# Mutations in a minibinder against a DNA alkylation repair protein

The target was a DNA alkylation repair protein from Micrococcales.

Target sequence: MREACDLVDEALQYESSWRRAEEHRAMFGEGTAYYGASVGAIRATLRDTLRRFPDLTHDEITALSSLLWEVDVYERRLAAVILLQSHLDVLVVTDLTRLEGFLRSSGVDELGLALARDVIRPLLHSLADRDRSRADTVIARWTESEDLLLRRAAQTAAYDS

Starting binder sequence: SSSIAGMSAAEVVDDMRHFVAALGDDPEVVLRELEALGETSPTLKAVAKAVLRGEGDRYSASELRSALFEFKPVYFKFALEERARRR

The predicted pose of the binder on its target:
């Protein structure tokens, strides 16, 4: 998965723009770095990379998401969110531990909101029986966390849309 | 699009000027920083120096795009290392 991550990262750097990076920084804050790649460029880069790495397993998808999130750059982390969103069907309740780690390190509200809205909430809605009860227990723990980002994510993920 | 292949010469000069100026205002200092960050081609060094001096129009759009393509990973390595050091 390191090779796939490097392909995404390199393409995002080439799609960078000083002007768009400044716009992103003004809009979302200084809690993360910015390349200035557009959301369209992120989606296109992921699609092109995944064509080169077909039939990825759960462990490969989640490893790639962690590698992208590892570097404190907005566009890398948003790529991880989009990757997970497009592979919701492979995600399981135990993935909430990884997603909690991402929330704690997100640095800006917009990334935490995106992760909660586009990954965590749909994951919760896909779970049933014991798995849903386990997920609900995790979300309840987030609502009582000292971490503001976890509390906000719990609120967003619990919101019926 | 922000793709380098789609950028006009003016857009490349504008982007490169801001990225290069983030390393410093003096062309000789900036060139020294670029060499310290890793191998940089003589072409990149010449283009960066010309852009800082307002002389970027002496290069073709193709030359400017190639220089910007090489420069971006060097700049982001520097910028991310600086950010990590401050935290």
């Amino acid at each position: 998965m390191r090779e796939a991550c490097d392909l995404v990262d390199e393409a995002l750097q080439y799609e960078s723009s000083w002007r768009r990076a400044e716009e992103h920084r003004a809009m979302f804050g200084e809690g993360t770095a910015y390349y200035g790649a557009s959301v369209g460029a992120i989606r296109a880069t992921l699609r092109d990379t995944l064509r080169r790495f077909p039939d990825l397993t759960h462990d490969e998808i989640t490893a790639l998401s962690s590698l992208l999130w590892e570097v404190d750059v907005y566009e890398r982390r948003l790529a991880a969110v989009i990757l997970l969103q497009s592979h919701l069907d492979v995600l399981v309740v135990t993935d909430l531990t990884r997603l909690e780690g991402f929330l704690r390190s997100s640095g800006v509200d917009e990334l935490g909101l995106a992760l909660a809205r586009d990954v965590i909430r749909p994951l919760l809605h896909s779970l049933a029986d014991r798995d849903r009860s386990r997920a609900d227990t995790v979300i309840a723990r987030w609502t009582e966390s000292e971490d503001l980002l976890l509390r906000r994510a719990a609120q967003t993920a619990a919101y019926d849309s | 699009s922000s793709s380098i292949a789609g950028m006009s010469a003016a857009e490349v000069v504008d982007d490169m000027r801001h990225f290069v100026a983030a390393l410093g205002d003096d062309p000789e200092v900036v060139l020294r920083e670029l060499e310290a960050l890793g191998e940089t081609s003589p072409t990149l060094k010449a283009v960066a120096k010309a852009v800082l001096r307002g002389e970027g129009d002496r290069y073709s759009a193709s030359e400017l795009r190639s220089a910007l393509f090489e420069f971006k990973p060097v700049y982001f390595k520097f910028a991310l290392e600086e950010r990590a050091r401050r935290r």

Nothing was measured at the bench, and every structure and effect on binding was a computed prediction.

(1) With the starting design as the parent, Y75->M lowered predicted affinity sharply. Binder Y75, in helix 4, had only grazed target W18, yet with methionine there the binder could not be placed reliably on the target. So slight a contact did not explain the loss, and the aromatic ring may instead have supported the binder's own fold. The mutation was discarded.

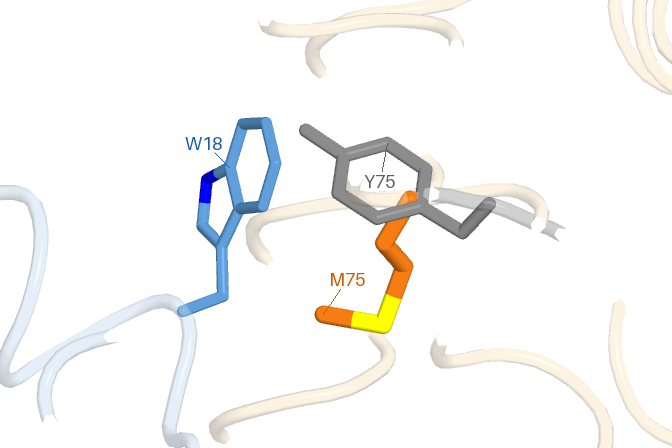
Y75->M beside target W18, with the old side chain in gray, the new one in orange and the target in blue. Only one of the repeated predictions is pictured each time, with dashes for its possible hydrogen bonds; a bond that most other predictions lack is treated as absent in the text.

(2) The joint effect of D15->E and F69->M on predicted binding was favorable. In binder helix 1, glutamate kept the aspartate's hydrogen bond to the backbone of target W18 and also packed against that residue, plausibly through its extra methylene. In helix 4, methionine lay against target Y14 as phenylalanine had, while elsewhere binder S2 lost a hydrogen bond to target R20. Neither mutation could be credited alone, and both passed into the new parent.

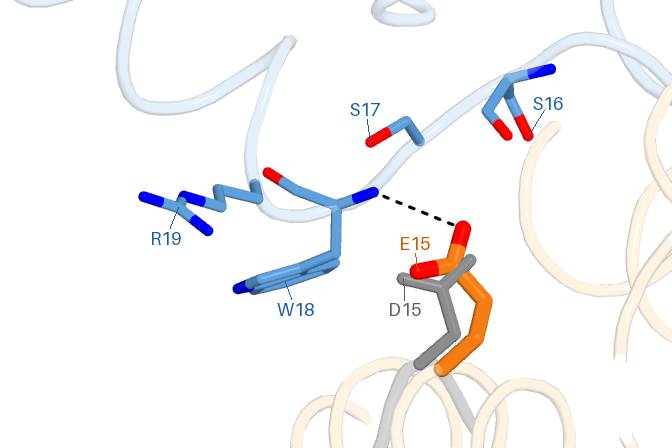
D15->E with target S16, S17, W18 and R19.

(3) Following K72->I and R83->A, both in helix 4, the binder was expected to hold the target far less tightly than the parent did. Binder K72 had hydrogen-bonded to target S16 and to the backbone of Y14 and S16, whereas isoleucine merely rested against Q13. Binder R83 had bonded to the backbone of target E30 and G31, lain along T32, A33 and D72, and formed a salt bridge with D72. Alanine retained none of this. Binder L80 gained contact with target V71, and binder P73 lost contact with target Y14. Removing either polar anchor could have caused the decline, and neither mutation was kept.

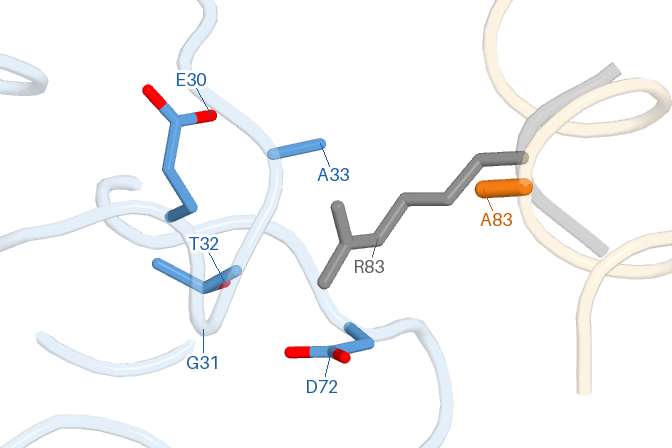
R83->A with target E30, G31, T32, A33 and D72.

(4) In the predictions, S2->K appeared to compromise binding. Serine, in the binder's N-terminal loop, had brushed target Y14 and E15, while lysine found no lasting partner. Binder P73 also slipped away from target Y14. A small residue may have fitted this edge better, although such faint contacts offered little evidence. The parent was retained.

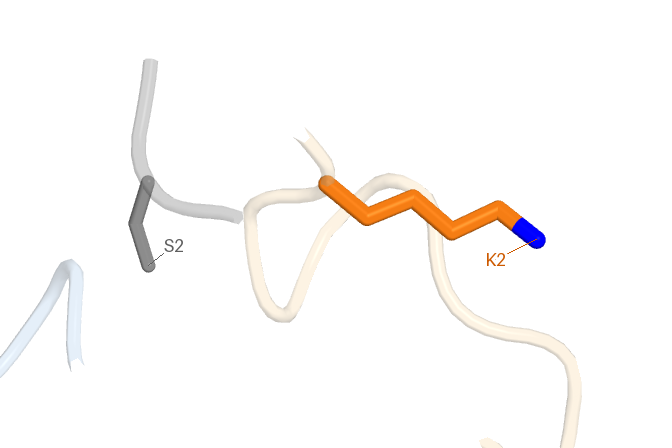
S2->K, with the old binder laid onto the new pose and no target residue near enough to be drawn.

(5) Under F76->G, the modelled interface became much weaker. From binder helix 4, the phenylalanine ring had packed against target Q13, S16 and Y35, and without it no dependable bound arrangement emerged. Glycine offered no side chain to cover that surface and may also have loosened the helix. F76 stayed.

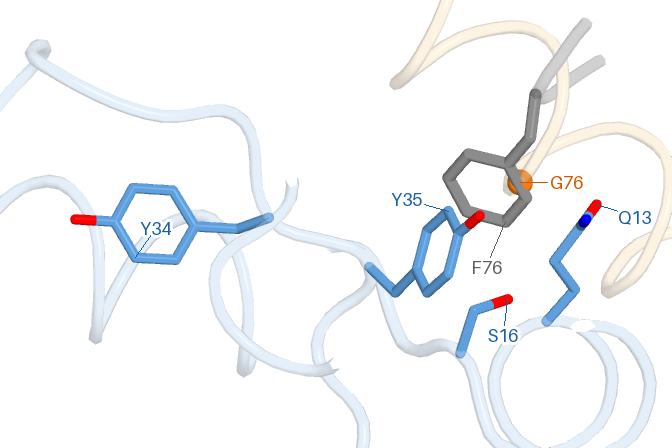
F76->G with target Q13, S16, Y34 and Y35.

(6) Relative to the parent, S3->D with R87->E reduced predicted affinity. The mutations lay in loops at opposite ends of the binder. The backbone hydrogen bond between binder S3 and target E15 disappeared, as did the packing of binder P73 on target Y14. At position 87, a marginal contact with target D72 gave way to a pair of neighboring negative charges. Repulsion from acidic target residues was a reasonable inference at either end, but the effects could not be separated. Both mutations were dropped.

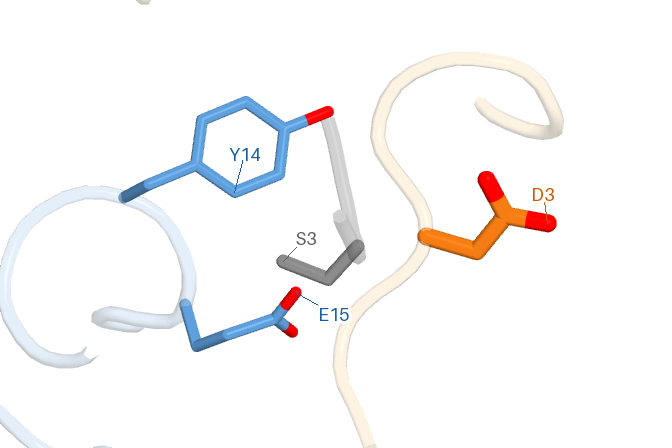
S3->D with target Y14 and E15.

(7) The computed effect of K72->R on binding was strongly detrimental. Arginine reproduced the lysine's hydrogen bonds to target S16 and to the backbone of Y14 and S16, and only the contact between binder P73 and target Y14 was lost. The contacts thus left the size of the penalty unexplained, though the broad guanidinium group may have fitted less well than a compact amine. The parent kept its lysine.

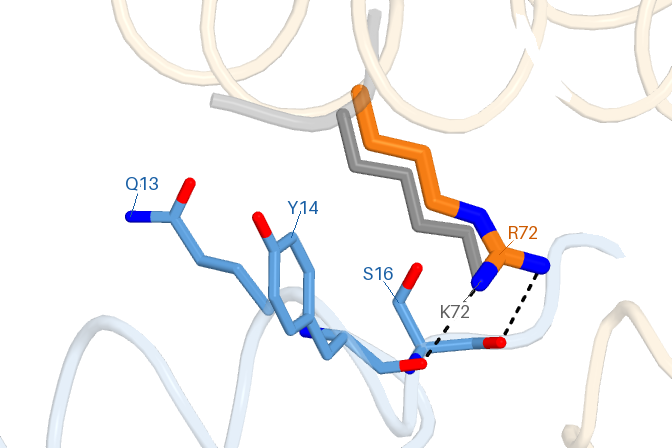
K72->R with target Q13, Y14 and S16.

(8) After F76->M, the binder was predicted to bind far less tightly. Where phenylalanine had rested on target Q13, S16 and Y35, methionine yielded no trustworthy model of the complex. Hydrophobic character alone seemed insufficient, suggesting that this patch favored the flat, rigid face of a ring. The variant was set aside.

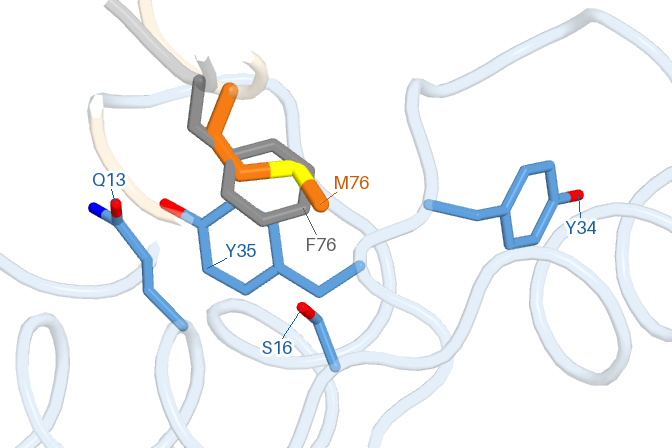
F76->M with target Q13, S16, Y34 and Y35.

(9) As modelled, E15->A in the binder appeared to impair binding. Glutamate had both packed against target W18 and hydrogen-bonded to its backbone, whereas alanine scarcely reached it. Binder D14 picked up a hydrogen bond to W18, and binder P73 lost its hold on target Y14. The result suggested that the reach and the carboxylate of glutamate were useful here, and it remained in the parent.

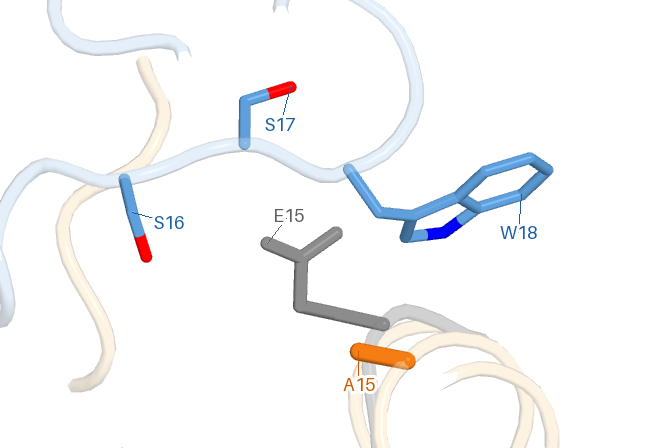
Binder E15->A with target S16, S17 and W18.

(10) With F76->N, the predicted interface became far weaker than the parent's. Asparagine still packed against target Q13 and Y35 and added hydrogen bonds to Q13 and S16. However, binder K72 exchanged a hydrogen bond to S16 for simple packing, and binder P73 left target Y14. The new polar contacts apparently could not replace the ring, in keeping with the glycine and methionine variants. The mutation was not carried forward.

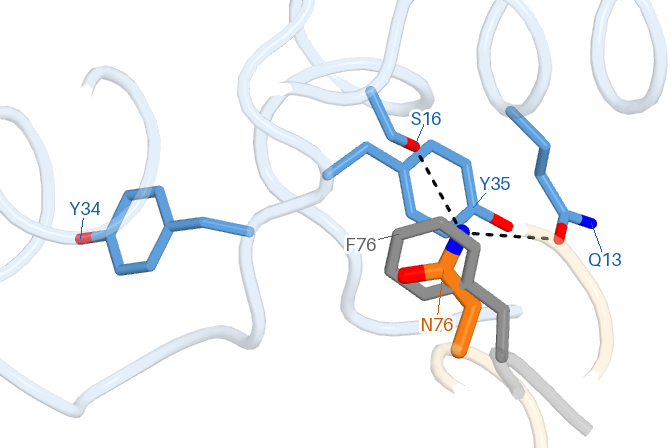
F76->N with target Q13, S16, Y34 and Y35.

(11) Taking the parent as the baseline, L80->M with R87->K left predicted affinity about level. In binder helix 4, methionine preserved the leucine's contact with target V73 and extended to A33. At the binder's C-terminus, lysine formed a salt bridge with target D72, which arginine had only skimmed. These added contacts brought no clear benefit, perhaps because ordering flexible side chains offset the gain. The parent stood unchanged.

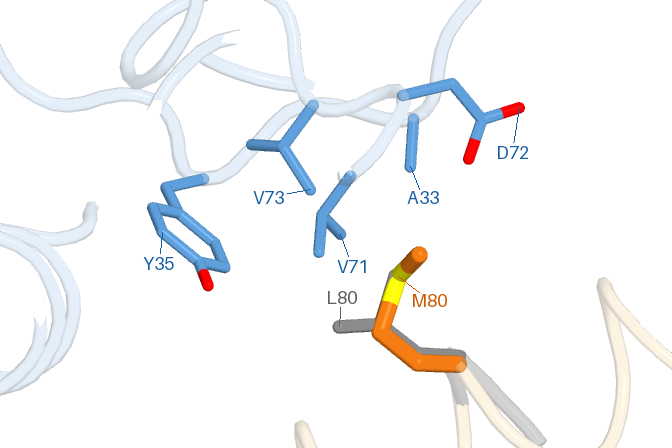
L80->M with target A33, Y35, V71, D72 and V73.

(12) The effect of F19->L on modelled binding was beneficial. Phenylalanine in binder helix 1 had packed against target W18, while the smaller leucine made no persistent contact with the target. The contacts therefore did not explain the gain, although a less bulky neighbor might have let W18 settle more comfortably against the helix. This variant became the parent.

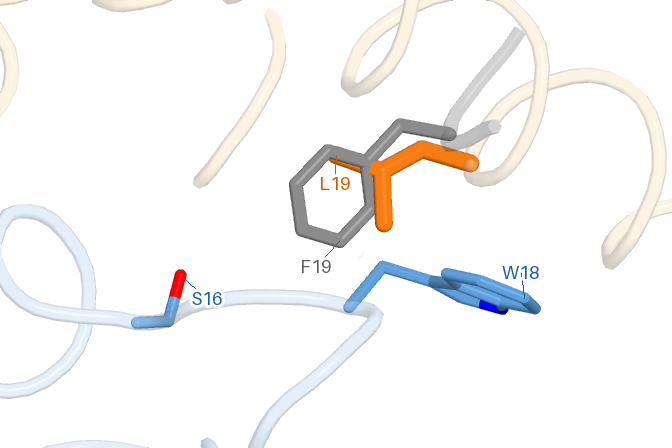
F19->L with target S16 and W18.

(13) Following E33->L, the binder was expected to bind more tightly than its parent. Position 33 lay in binder helix 2, and neither residue there engaged the target steadily. Elsewhere, binder D14 gained a hydrogen bond to target W18. The benefit was presumably indirect, arising perhaps from better packing within the binder or from its reduced negative charge. The mutation joined the parent.

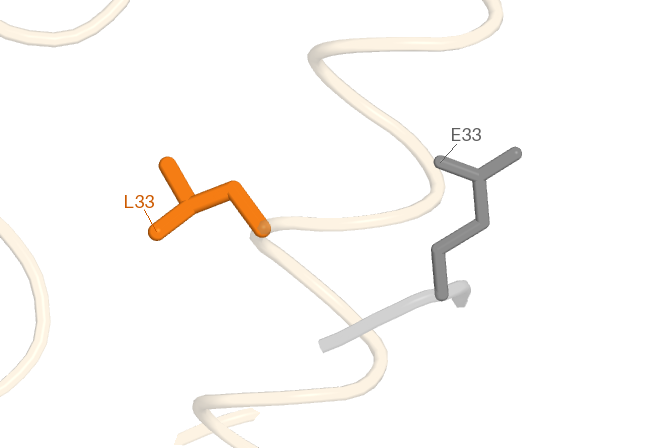
E33->L, with the old binder laid onto the new pose and no target residue within drawing range.

(14) According to the calculations, E15->R in the binder appeared to compromise binding severely. Glutamate had lain against target S17 and W18 and hydrogen-bonded to the W18 backbone, but the arginine variant had no credible bound position. Arginine was longer, opposite in charge and unable to accept a hydrogen bond through its side chain, any of which could have mattered. Glutamate was kept.

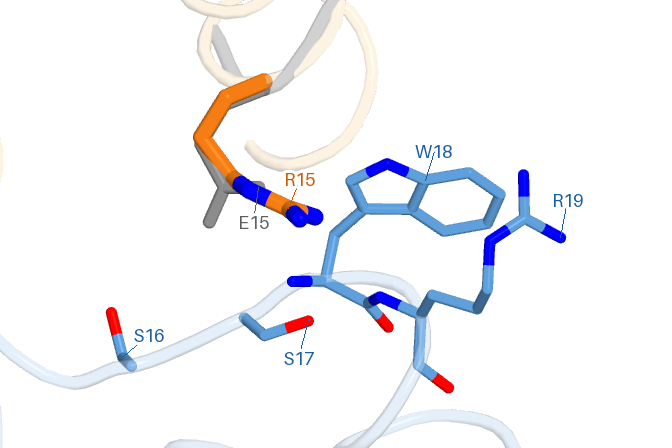
Binder E15->R, with the variant laid onto the earlier design's pose beside target S16, S17, W18 and R19.

(15) Under D14->W and K72->V together, the computed interface became much weaker. In the parent, binder D14 in helix 1 had hydrogen-bonded to target W18, and binder K72 in helix 4 to the side chain and backbone of target S16. The variant's placement was too uncertain for new contacts to be read. Earlier variants made the loss of lysine a plausible cause, but the bulky tryptophan could also have contributed. Neither mutation was adopted.

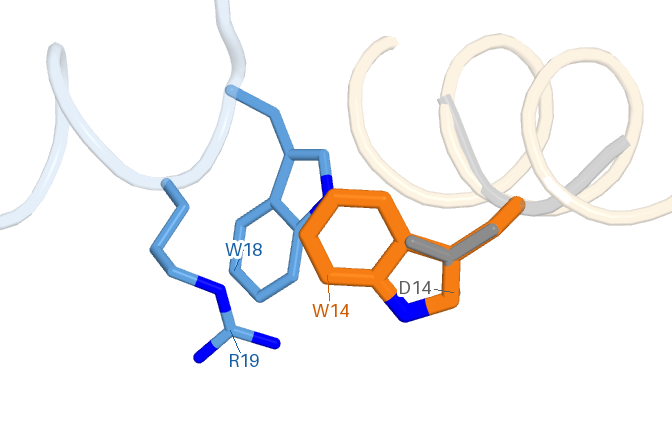
D14->W, with the variant laid onto the earlier design's pose beside target W18 and R19.

(16) Compared with the parent, M69->R kept predicted affinity roughly at baseline. Methionine in binder helix 4 had packed against target Y14, while arginine made only glancing contact with it. That this cost so little suggested a tolerant position, and the parent was left as it was.

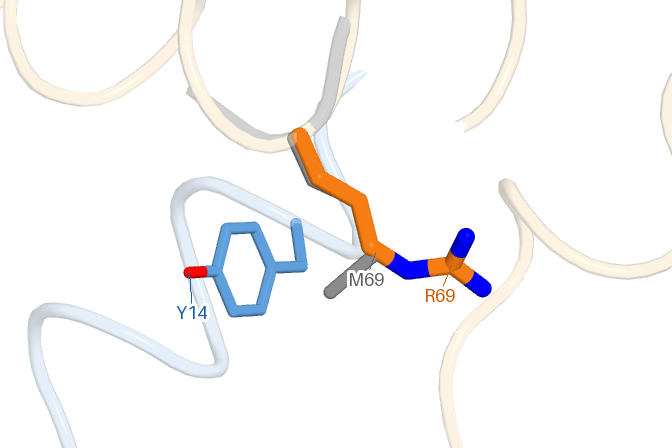
M69->R with target Y14.

The best design overall was variant 13, which carried D15->E, F19->L, E33->L and F69->M. It was predicted to bind far better than the starting design, and its interface was modelled with confidence.

Final binder sequence: SSSIAGMSAAEVVDEMRHLVAALGDDPEVVLRLLEALGETSPTLKAVAKAVLRGEGDRYSASELRSALMEFKPVYFKFALEERARRR

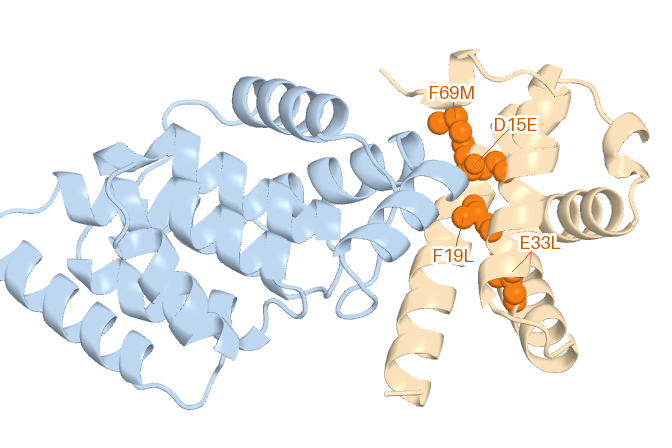
The whole final complex, with the target in pale blue, the binder in pale orange and the side chains that differ from the start as orange spheres.

The predictions favored an interface carried by binder helices 4 and 1. In helix 4, they called for phenylalanine at 76, against target Q13, S16 and Y35, and lysine at 72, hydrogen-bonded to target S16. Even the seemingly mild changes to methionine at 76 and arginine at 72 were very costly, as was replacing tyrosine with methionine at 75. Binder R83 tied the helix to the target's E30–A33 loop and to D72, although its contribution was never isolated. Binder positions 69 and 80, against target Y14 and V73 respectively, seemed more permissive.

In helix 1, binder D14, E15 and H18 gathered around target W18. The predictions favored glutamate at 15 over alanine and especially arginine, together with leucine at 19 and 33, where neither touched the target steadily. They disfavored lysine at binder position 2, the paired introduction of acids near target E15 and D72, and trading the ring at 76 for hydrogen bonds. Overall, they appeared to reward side chains of suitable shape and charge at a few anchoring positions more than added contacts as such.